# Shaping a Nanobody Interface Against ANL27

ANL27 is a protein from the cyanobacterium Synechococcus elongatus, and the sequence used here may represent one domain of it. The site of interest comprises an N-terminal helix and the loop that follows.

Target sequence: MTAREFLRDVRQFFPNAGLRNASPQKHAAYCAEHETFICYNLETQCWLIETAFDYIFENELTQAVSQMSTARRPRTLATV

Starting nanobody (VHH) sequence: EVQLVESGGGLVQAGGSLRLSCVASGIDIDEEIMAWYRQPPGNERDWVATIEGDLTFYADSVKGRFTVSRDNAKNTLYLQMNSLEPEDTATYYCWDYDKKIWGQGTLVTVSS

The predicted pose of the binder on its target:
């Protein structure tokens, strides 16, 4: 997964997310609008979503988003 | 081989300006998502700014003072730093998000 692919996928839920805190092992983004940190681990192929109320690991981004607290969850999936 | 080389750091008084450069080789910077990070003395690297095509993003601490840009003909990423403060003192690095490559860094020291 490239950084462009990661960011495209993230932006379906968090349109204003930008890349953050990159390391060789992961892609990461932050969306200030939802106060949400989103990470994809390139070695384990797992997603992490972290907010003040959430710390969620899942194999699929859609599944991780579905587990977020209501106050932080984005609205419906946006199509690009 | 992919290389990023930063330059333009130095000593400047508070309120002053500097422009940093990051010359890339082995990649086309126009096709990359690039960023500036900085590492203050004794601290971890902090995100400063990202450029993605025509889009730019900034850390809250630098908004309105710093501008990231690029010159595709020179394959060079720039960081224009205005209204510098002592808290901006750090080693500044450019970063390629896809290639996972850092430059060597350029030191900026802002004196009061």
């Amino acid at each position: 997964m490239t950084a462009r692919e990661f960011l495209r996928d993230v932006r379906q839920f968090f349109p204003n997310a930008g890349l953050r805190n990159a390391s060789p092992q992961k892609h990461a983004a932050y969306c200030a609008e939802h106060e949400t940190f989103i990470c994809y681990n390139l070695e384990t192929q797992c997603w992490l979503i972290e907010t003040a109320f959430d710390y969620i690991f899942e194999n699929e981004l859609t599944q991780a988003v579905s587990q977020m607290s209501t106050a932080r969850r984005p609205r419906t999936l946006a199509t690009v | 081989e992919v290389q990023l080389v930063e330059s333009g750091g130095g000593l400047v008084q508070a309120g002053g300006s500097l422009r940093l450069s990051c010359v890339a080789s082995g990649i086309d910077i126009d096709e990359e998502i690039m960023a500036w990070y900085r590492q203050p003395p004794g601290n971890e690297r902090d995100w400063v700014a990202t450029i993605e095509g025509d889009l730019t993003f900034y850390a809250d601490s630098v908004k309105g003072r710093f501008t990231v840009s690029r010159d595709n003909a020179k394959n060079t990423l720039y960081l224009q730093m205005n209204s510098l403060e002592p808290e901006d003192t750090a080693t500044y690095y450019c970063w390629d998000y896809d290639k996972k490559i850092w430059g060597q860094g350029t030191l900026v020291t802002v004196s009061s």

The target's helix presents Ala3, Arg4, Leu7 and Arg11, while its loop contributes Pro15 through Ala22. Residues are numbered sequentially along each chain, without an antibody numbering scheme. All structures and outcomes below come from computational prediction rather than measurement. Each round applies one or two mutations to the best design so far.

## CDR contacts with the helix and loop

Round 1 puts threonine in place of Ile33 and arginine in place of Lys100. Ile33, in CDR1, rests against target Arg4 and Leu19. Lys100, in CDR3, touches target Ser23 and Pro24 and hydrogen bonds to His27 and the backbone of Ser23 and Lys26. The calculation strongly disfavors the pair and finds no reliable binding arrangement. Losing hydrophobic bulk at position 33 may be responsible, but the two effects cannot be separated.

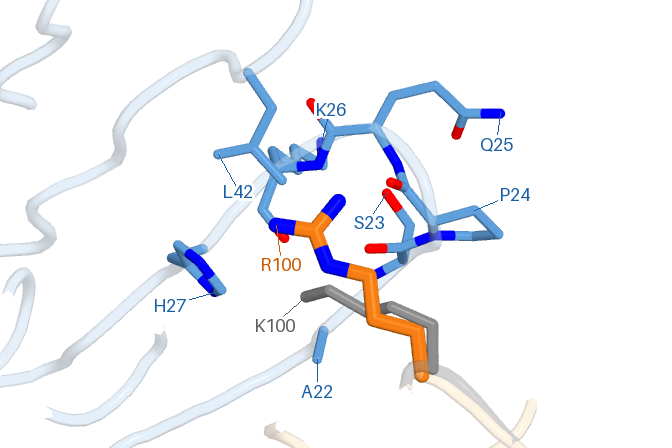
Arginine (orange) in place of binder Lys100 (gray) is overlaid on the earlier pose, with target residues including Ser23, Pro24, Lys26 and His27 in blue. Dashes in these pictures mark polar contacts in a single prediction; the discussion ignores those that don't recur across predictions.

Round 2 tries valine in place of Glu52 and asparagine in place of Asp98. Glu52, in CDR2, forms a salt bridge with target Arg11, while Asp98, in CDR3, touches target Ala3 and hydrogen bonds to its backbone. This variant is far inferior by the score and cannot be confidently placed. Removing two acids probably suits the arginine-bearing helix poorly.

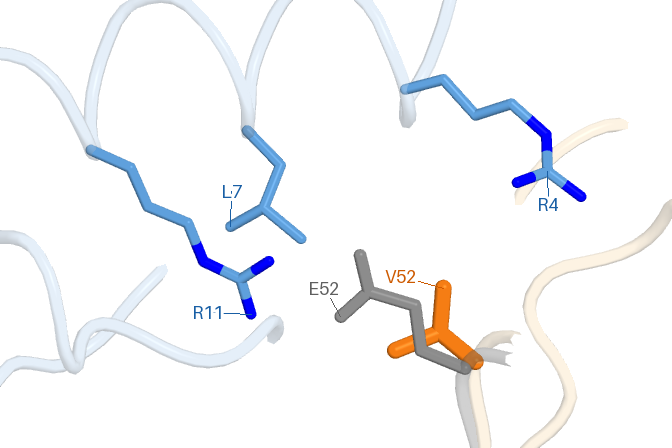
Valine in place of binder Glu52 is overlaid on the earlier pose near target Arg4, Leu7 and Arg11.

Round 3 changes only the partner of target Ala3, with tyrosine in place of Asp98. It is strongly disfavored, and no dependable complex emerges. The lost charge or the bulky ring could be the cause, and the starting design stands.

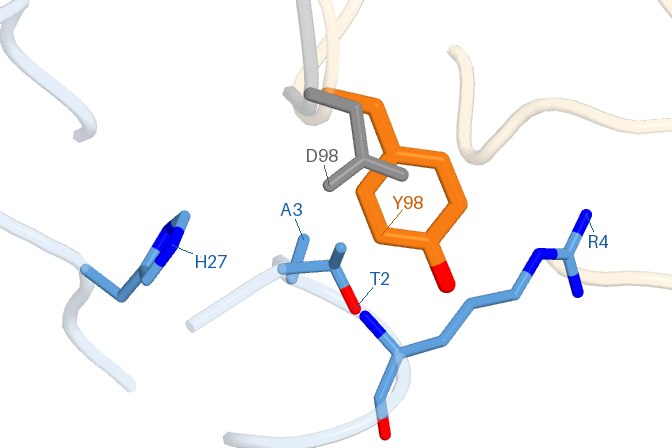
Tyrosine in place of binder Asp98 is overlaid on the earlier pose near target Thr2, Ala3, Arg4 and His27.

## CDR2 and the aromatic face

Round 4 introduces isoleucine in place of Thr56, a CDR2 residue with no persistent target contact. The variant is superior by the score and is carried forward. Ile56 makes no lasting contact either, but binder Thr50 gains a hydrogen bond to the backbone of target Leu19. The benefit may be indirect, through the positioning of CDR2.

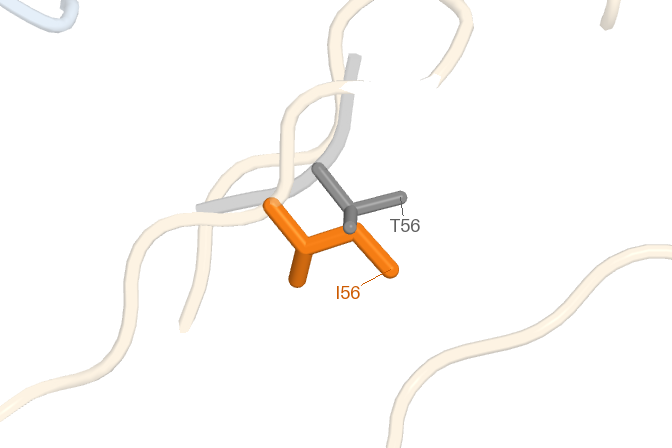
Isoleucine in place of binder Thr56 appears with no target residue close enough to draw.

In round 5, methionine stands in place of Trp95, a CDR3 residue that lies against target Ala22. The calculation strongly disfavors it, leaving the binder's position uncertain. A flexible chain probably cannot reproduce the broad, rigid surface of the indole ring.

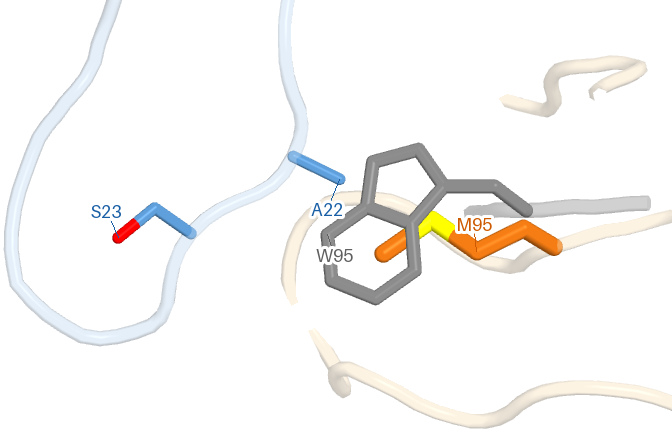
Methionine in place of binder Trp95 is shown beside target Ala22 and Ser23.

Round 6 puts methionine in place of Phe57, whose ring covers target Ala17 and Gly18 from CDR2. The result is inferior by the score and is set aside. Met57 reaches only Gly18, the Thr50 hydrogen bond disappears, and binder Tyr37 and Trp95 stop packing against target Ala22. Gains elsewhere, from Lys100 to target Lys26 and His27 and from Trp102 to target Asn21, do not compensate. The flat ring may help seat the whole target loop.

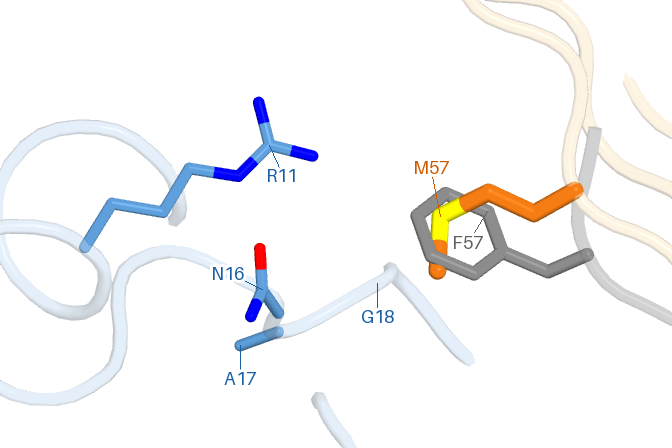
Methionine in place of binder Phe57 is shown with target Arg11, Asn16, Ala17 and Gly18.

Round 7 combines aspartate in place of Glu32, in CDR1, with arginine in place of Leu55, in CDR2. The old residues only graze target Arg4 and Arg11, respectively. Favored by the calculation, this becomes the best design so far. Asp32 remains marginal, whereas Arg55 hydrogen bonds to the backbone of target Pro15 despite lying near the like-charged Arg11. Binder Tyr97 exchanges packing against target Arg20 for a bond to its backbone and contact with Asn21, while Asp98 loses its bonds to the backbone of target Ala3 and Arg4. The Pro15 bond may outweigh the repulsion, although neither mutation is tested alone.

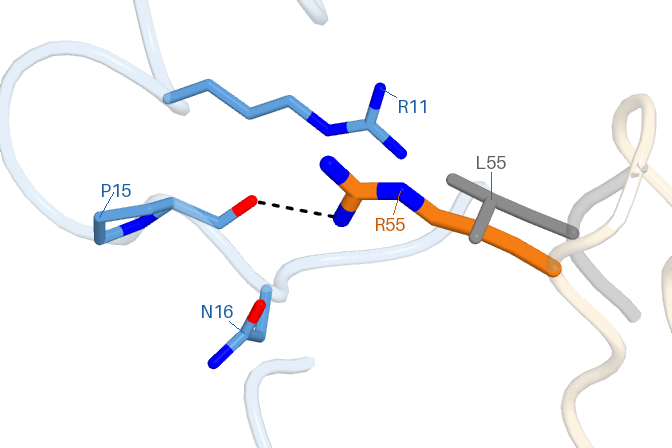
Arginine in place of binder Leu55 is shown with target Arg11, Pro15 and Asn16.

## Contacts around target Leu19 and the helix arginines

Round 8 tests phenylalanine in place of Tyr97, the CDR3 residue that touches target Leu19 and Asn21 and bonds to the Arg20 backbone. The two designs are comparable by the score, and tyrosine stays. Phe97 lacks the hydrogen bond but lies against target Ala3 and Leu19 through Ala22, so wider packing may offset the loss.

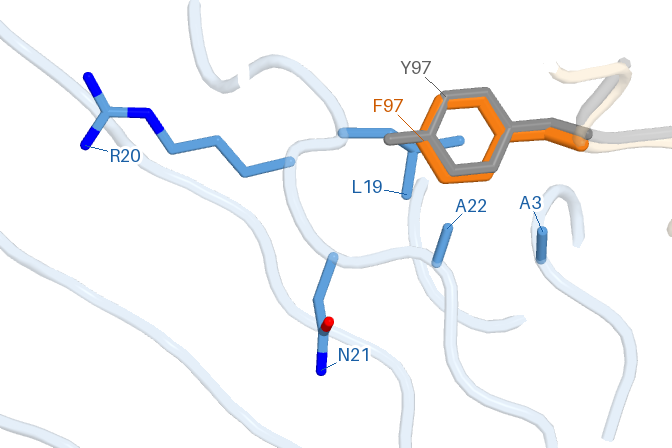
Phenylalanine in place of binder Tyr97 is shown with target Ala3 and Leu19 through Ala22.

Round 9 pairs asparagine in place of Arg55, the partner of target Pro15, with leucine in place of Tyr97, which contacts target Leu19 through Asn21. The variant is far inferior by the score, with no well-defined placement. Loss of the aromatic ring is a plausible cause, though the change at position 55 may contribute.

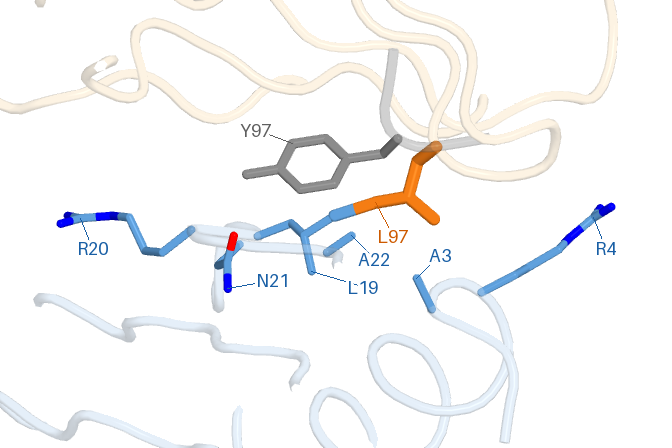
Leucine in place of binder Tyr97 is shown with target Ala3, Arg4 and Leu19 through Ala22.

Round 10 brings leucine in place of Phe57 and asparagine in place of Asp98. Phe57 covers target Ala17 and Gly18, and Asp98 by now lies against target Arg4 in a salt bridge. The calculation strongly disfavors the combination and yields no trustworthy pose. Both the ring and the charge may be missed.

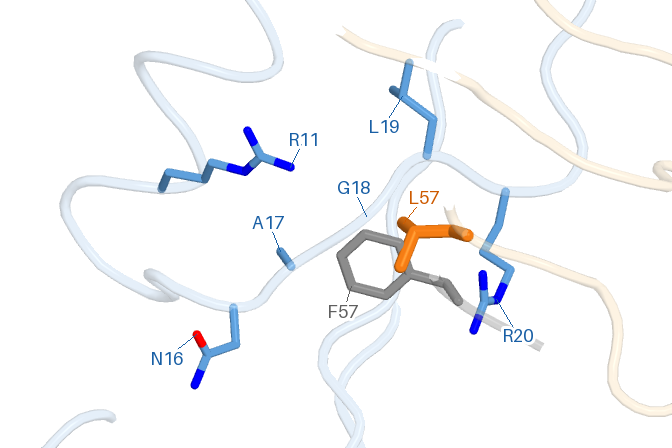
Leucine in place of binder Phe57 is shown with target Arg11 and Asn16 through Arg20.

Round 11 applies valine in place of Glu52 and asparagine in place of Asp98 to the updated design, where these acids pair with target Arg11 and Arg4. As in round 2, the result is far inferior by the score and its placement is unresolved. The intervening mutations apparently do not relieve the need for complementary charge.

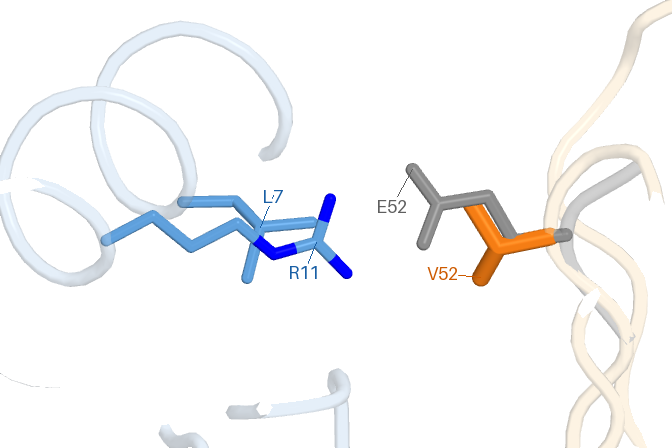
Valine in place of binder Glu52 is overlaid on the earlier pose near target Leu7 and Arg11.

Round 12 uses tyrosine in place of Ile33 and asparagine in place of Tyr97. Both old residues touch target Leu19, with Ile33 also reaching Arg4 and Tyr97 reaching Arg20 and Asn21. The pair is strongly disfavored, and no convincing complex forms. Crowding at position 33 or lost nonpolar surface at 97 could spoil the fit around Leu19.

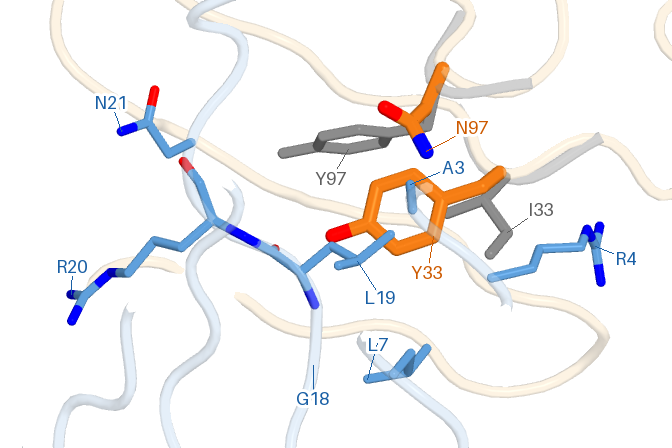
Tyrosine in place of binder Ile33 and asparagine in place of Tyr97 are overlaid on the earlier pose near target Arg4, Leu19 and Asn21.

## The margins of CDR1 and CDR3

Round 13 puts isoleucine in place of Asp28, in CDR1, and glutamate in place of Lys100. Neither old residue holds a stable target contact at this stage. The variant is superior by the score, and both mutations are kept. The new residues also lack stable contacts, so the interface offers no direct explanation.

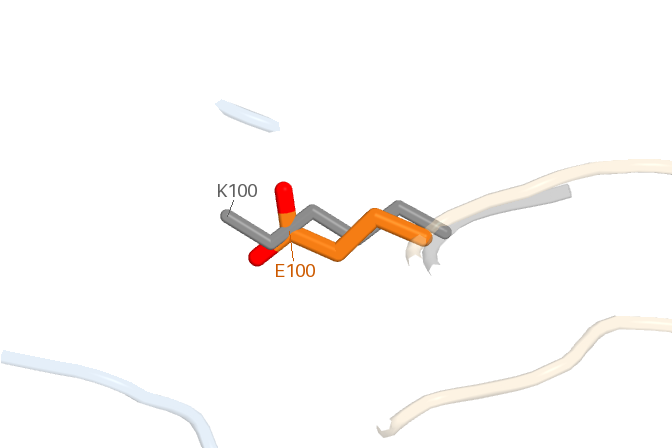
Glutamate in place of binder Lys100 appears with no target residue close enough to draw.

## Backbone bonds, charge and packing across the site

Round 14 introduces arginine in place of Glu31, in CDR1, and valine in place of Thr50, in CDR2. The Glu31 backbone hydrogen bonds to target Arg4, and Thr50 bonds to the backbone of target Leu19. The calculation strongly disfavors this variant and cannot settle on a pose. Arginine may be repelled by the basic helix, and valine lacks threonine's hydroxyl.

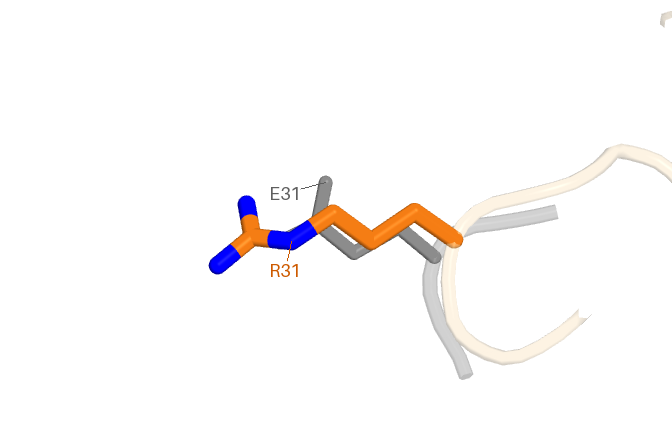
Arginine in place of binder Glu31 appears with no target residue close enough to draw.

Round 15 alters that partner of the target Leu19 backbone alone, with isoleucine in place of Thr50. It is far inferior by the score and has no reliable placement. A small polar side chain seems to suit this spot, whereas isoleucine adds bulk and offers no side-chain hydrogen bond.

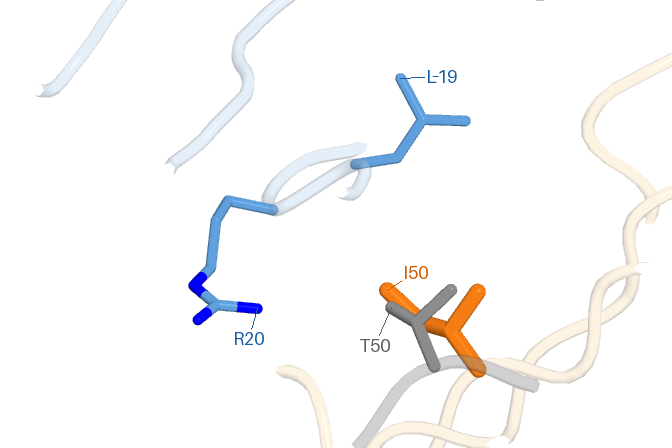
Isoleucine in place of binder Thr50 is shown beside target Leu19 and Arg20.

Round 16 combines aspartate in place of Arg55, which bonds to target Pro15, with glutamate in place of Asp98, which packs and pairs with target Arg4. The combination is strongly disfavored by the calculation. Asp55 has no lasting contact, and Glu98 keeps the salt bridge but loses the packing. Binder Tyr37 trades bonds to the backbone of target Arg20 and Ala22 for one to Asn21, and the Thr50 bond disappears. Side-chain reach and geometry therefore appear to matter alongside charge.

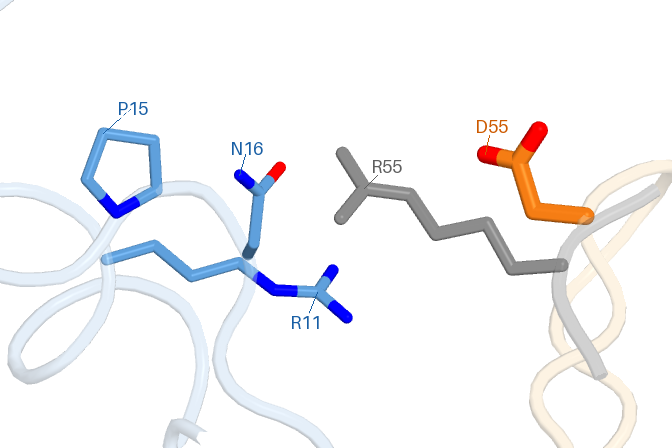
Aspartate in place of binder Arg55 is shown with target Arg11, Pro15 and Asn16.

Round 17 tries valine in place of Ile33 and phenylalanine in place of Tyr97. Ile33 touches target Arg4 and Leu19, while Tyr97 now contacts target Ala3, Leu19, Asn21 and Ala22 and bonds to the Arg20 backbone. The variant proves far inferior by the score, with no credible pose. Because phenylalanine alone is neutral in round 8, suspicion falls on the shorter valine or the combination, although the background has also changed.

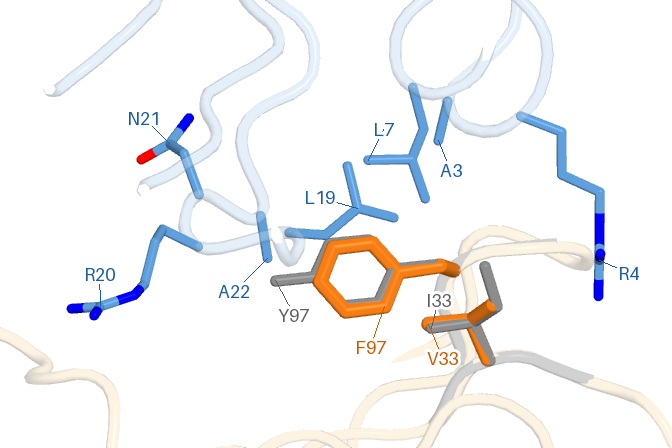
Valine in place of binder Ile33 and phenylalanine in place of Tyr97 are overlaid on the earlier pose near target Arg4, Leu19 and Arg20.

Round 18 puts proline in place of Tyr97, with those same contacts to target Ala3 and the loop at stake. The calculation strongly disfavors it and leaves the complex undefined. Proline removes the aromatic surface and may also distort CDR3.

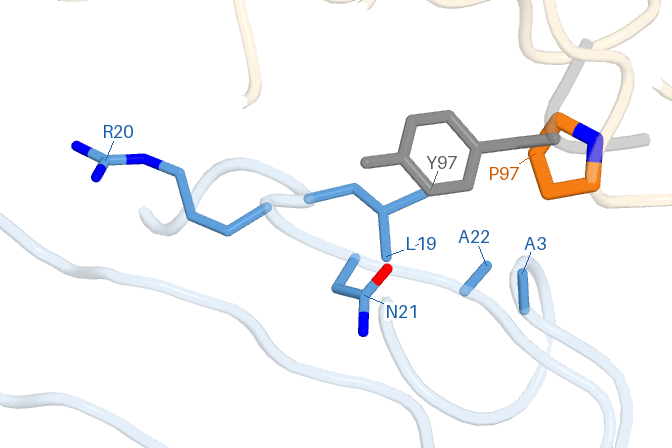
Proline in place of binder Tyr97 is shown with target Ala3 and Leu19 through Ala22.

## The interface as a whole

The best design overall comes from round 13 and carries Ile28, Asp32, Arg55, Ile56 and Glu100. It is far superior to the start by the score, and its interface is predicted with moderate confidence.

Final sequence: EVQLVESGGGLVQAGGSLRLSCVASGIIIDEDIMAWYRQPPGNERDWVATIEGDRIFYADSVKGRFTVSRDNAKNTLYLQMNSLEPEDTATYYCWDYDKEIWGQGTLVTVSS

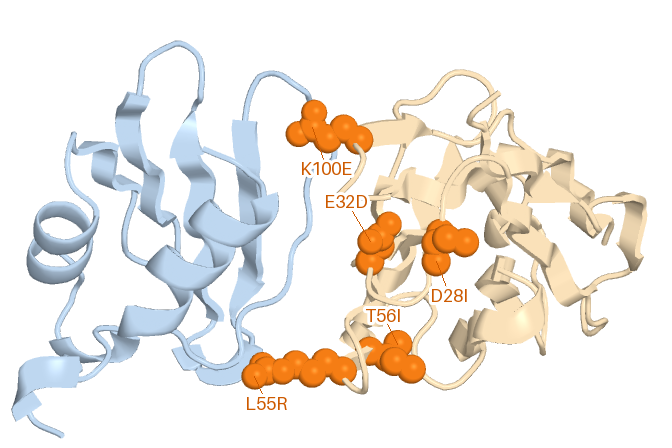
The final complex shows the target in pale blue and the binder in pale orange, with side chains that differ from the start as orange spheres.

Against the ANL27 helix, the predictions favor acids at binder positions 52 and 98, with glutamate facing target Arg11 and aspartate facing Arg4. Ile33 supplies hydrophobic packing against target Arg4 and Leu19. Along the loop they favor aromatic surfaces: Phe57 over target Ala17 and Gly18, Trp95 against Ala22, and tyrosine, or possibly phenylalanine, at 97 beside Leu19. The loop's backbone finds hydrogen-bonding partners in binder Tyr37, Thr50 and Arg55. Framework residues Tyr37, Trp47 and Trp102 line the modelled interface but remain untested.

The predictions argue against neutralizing the paired acids, replacing the tested rings with nonaromatic side chains, or making position 50 hydrophobic. Changes to Ile33 or Arg55 also look risky, although that evidence, like the evidence for Glu52, comes only from double mutations. Every favored round changes residues that have little or no target contact beforehand, so the predictions support preserving the central contacts and exploring their edges.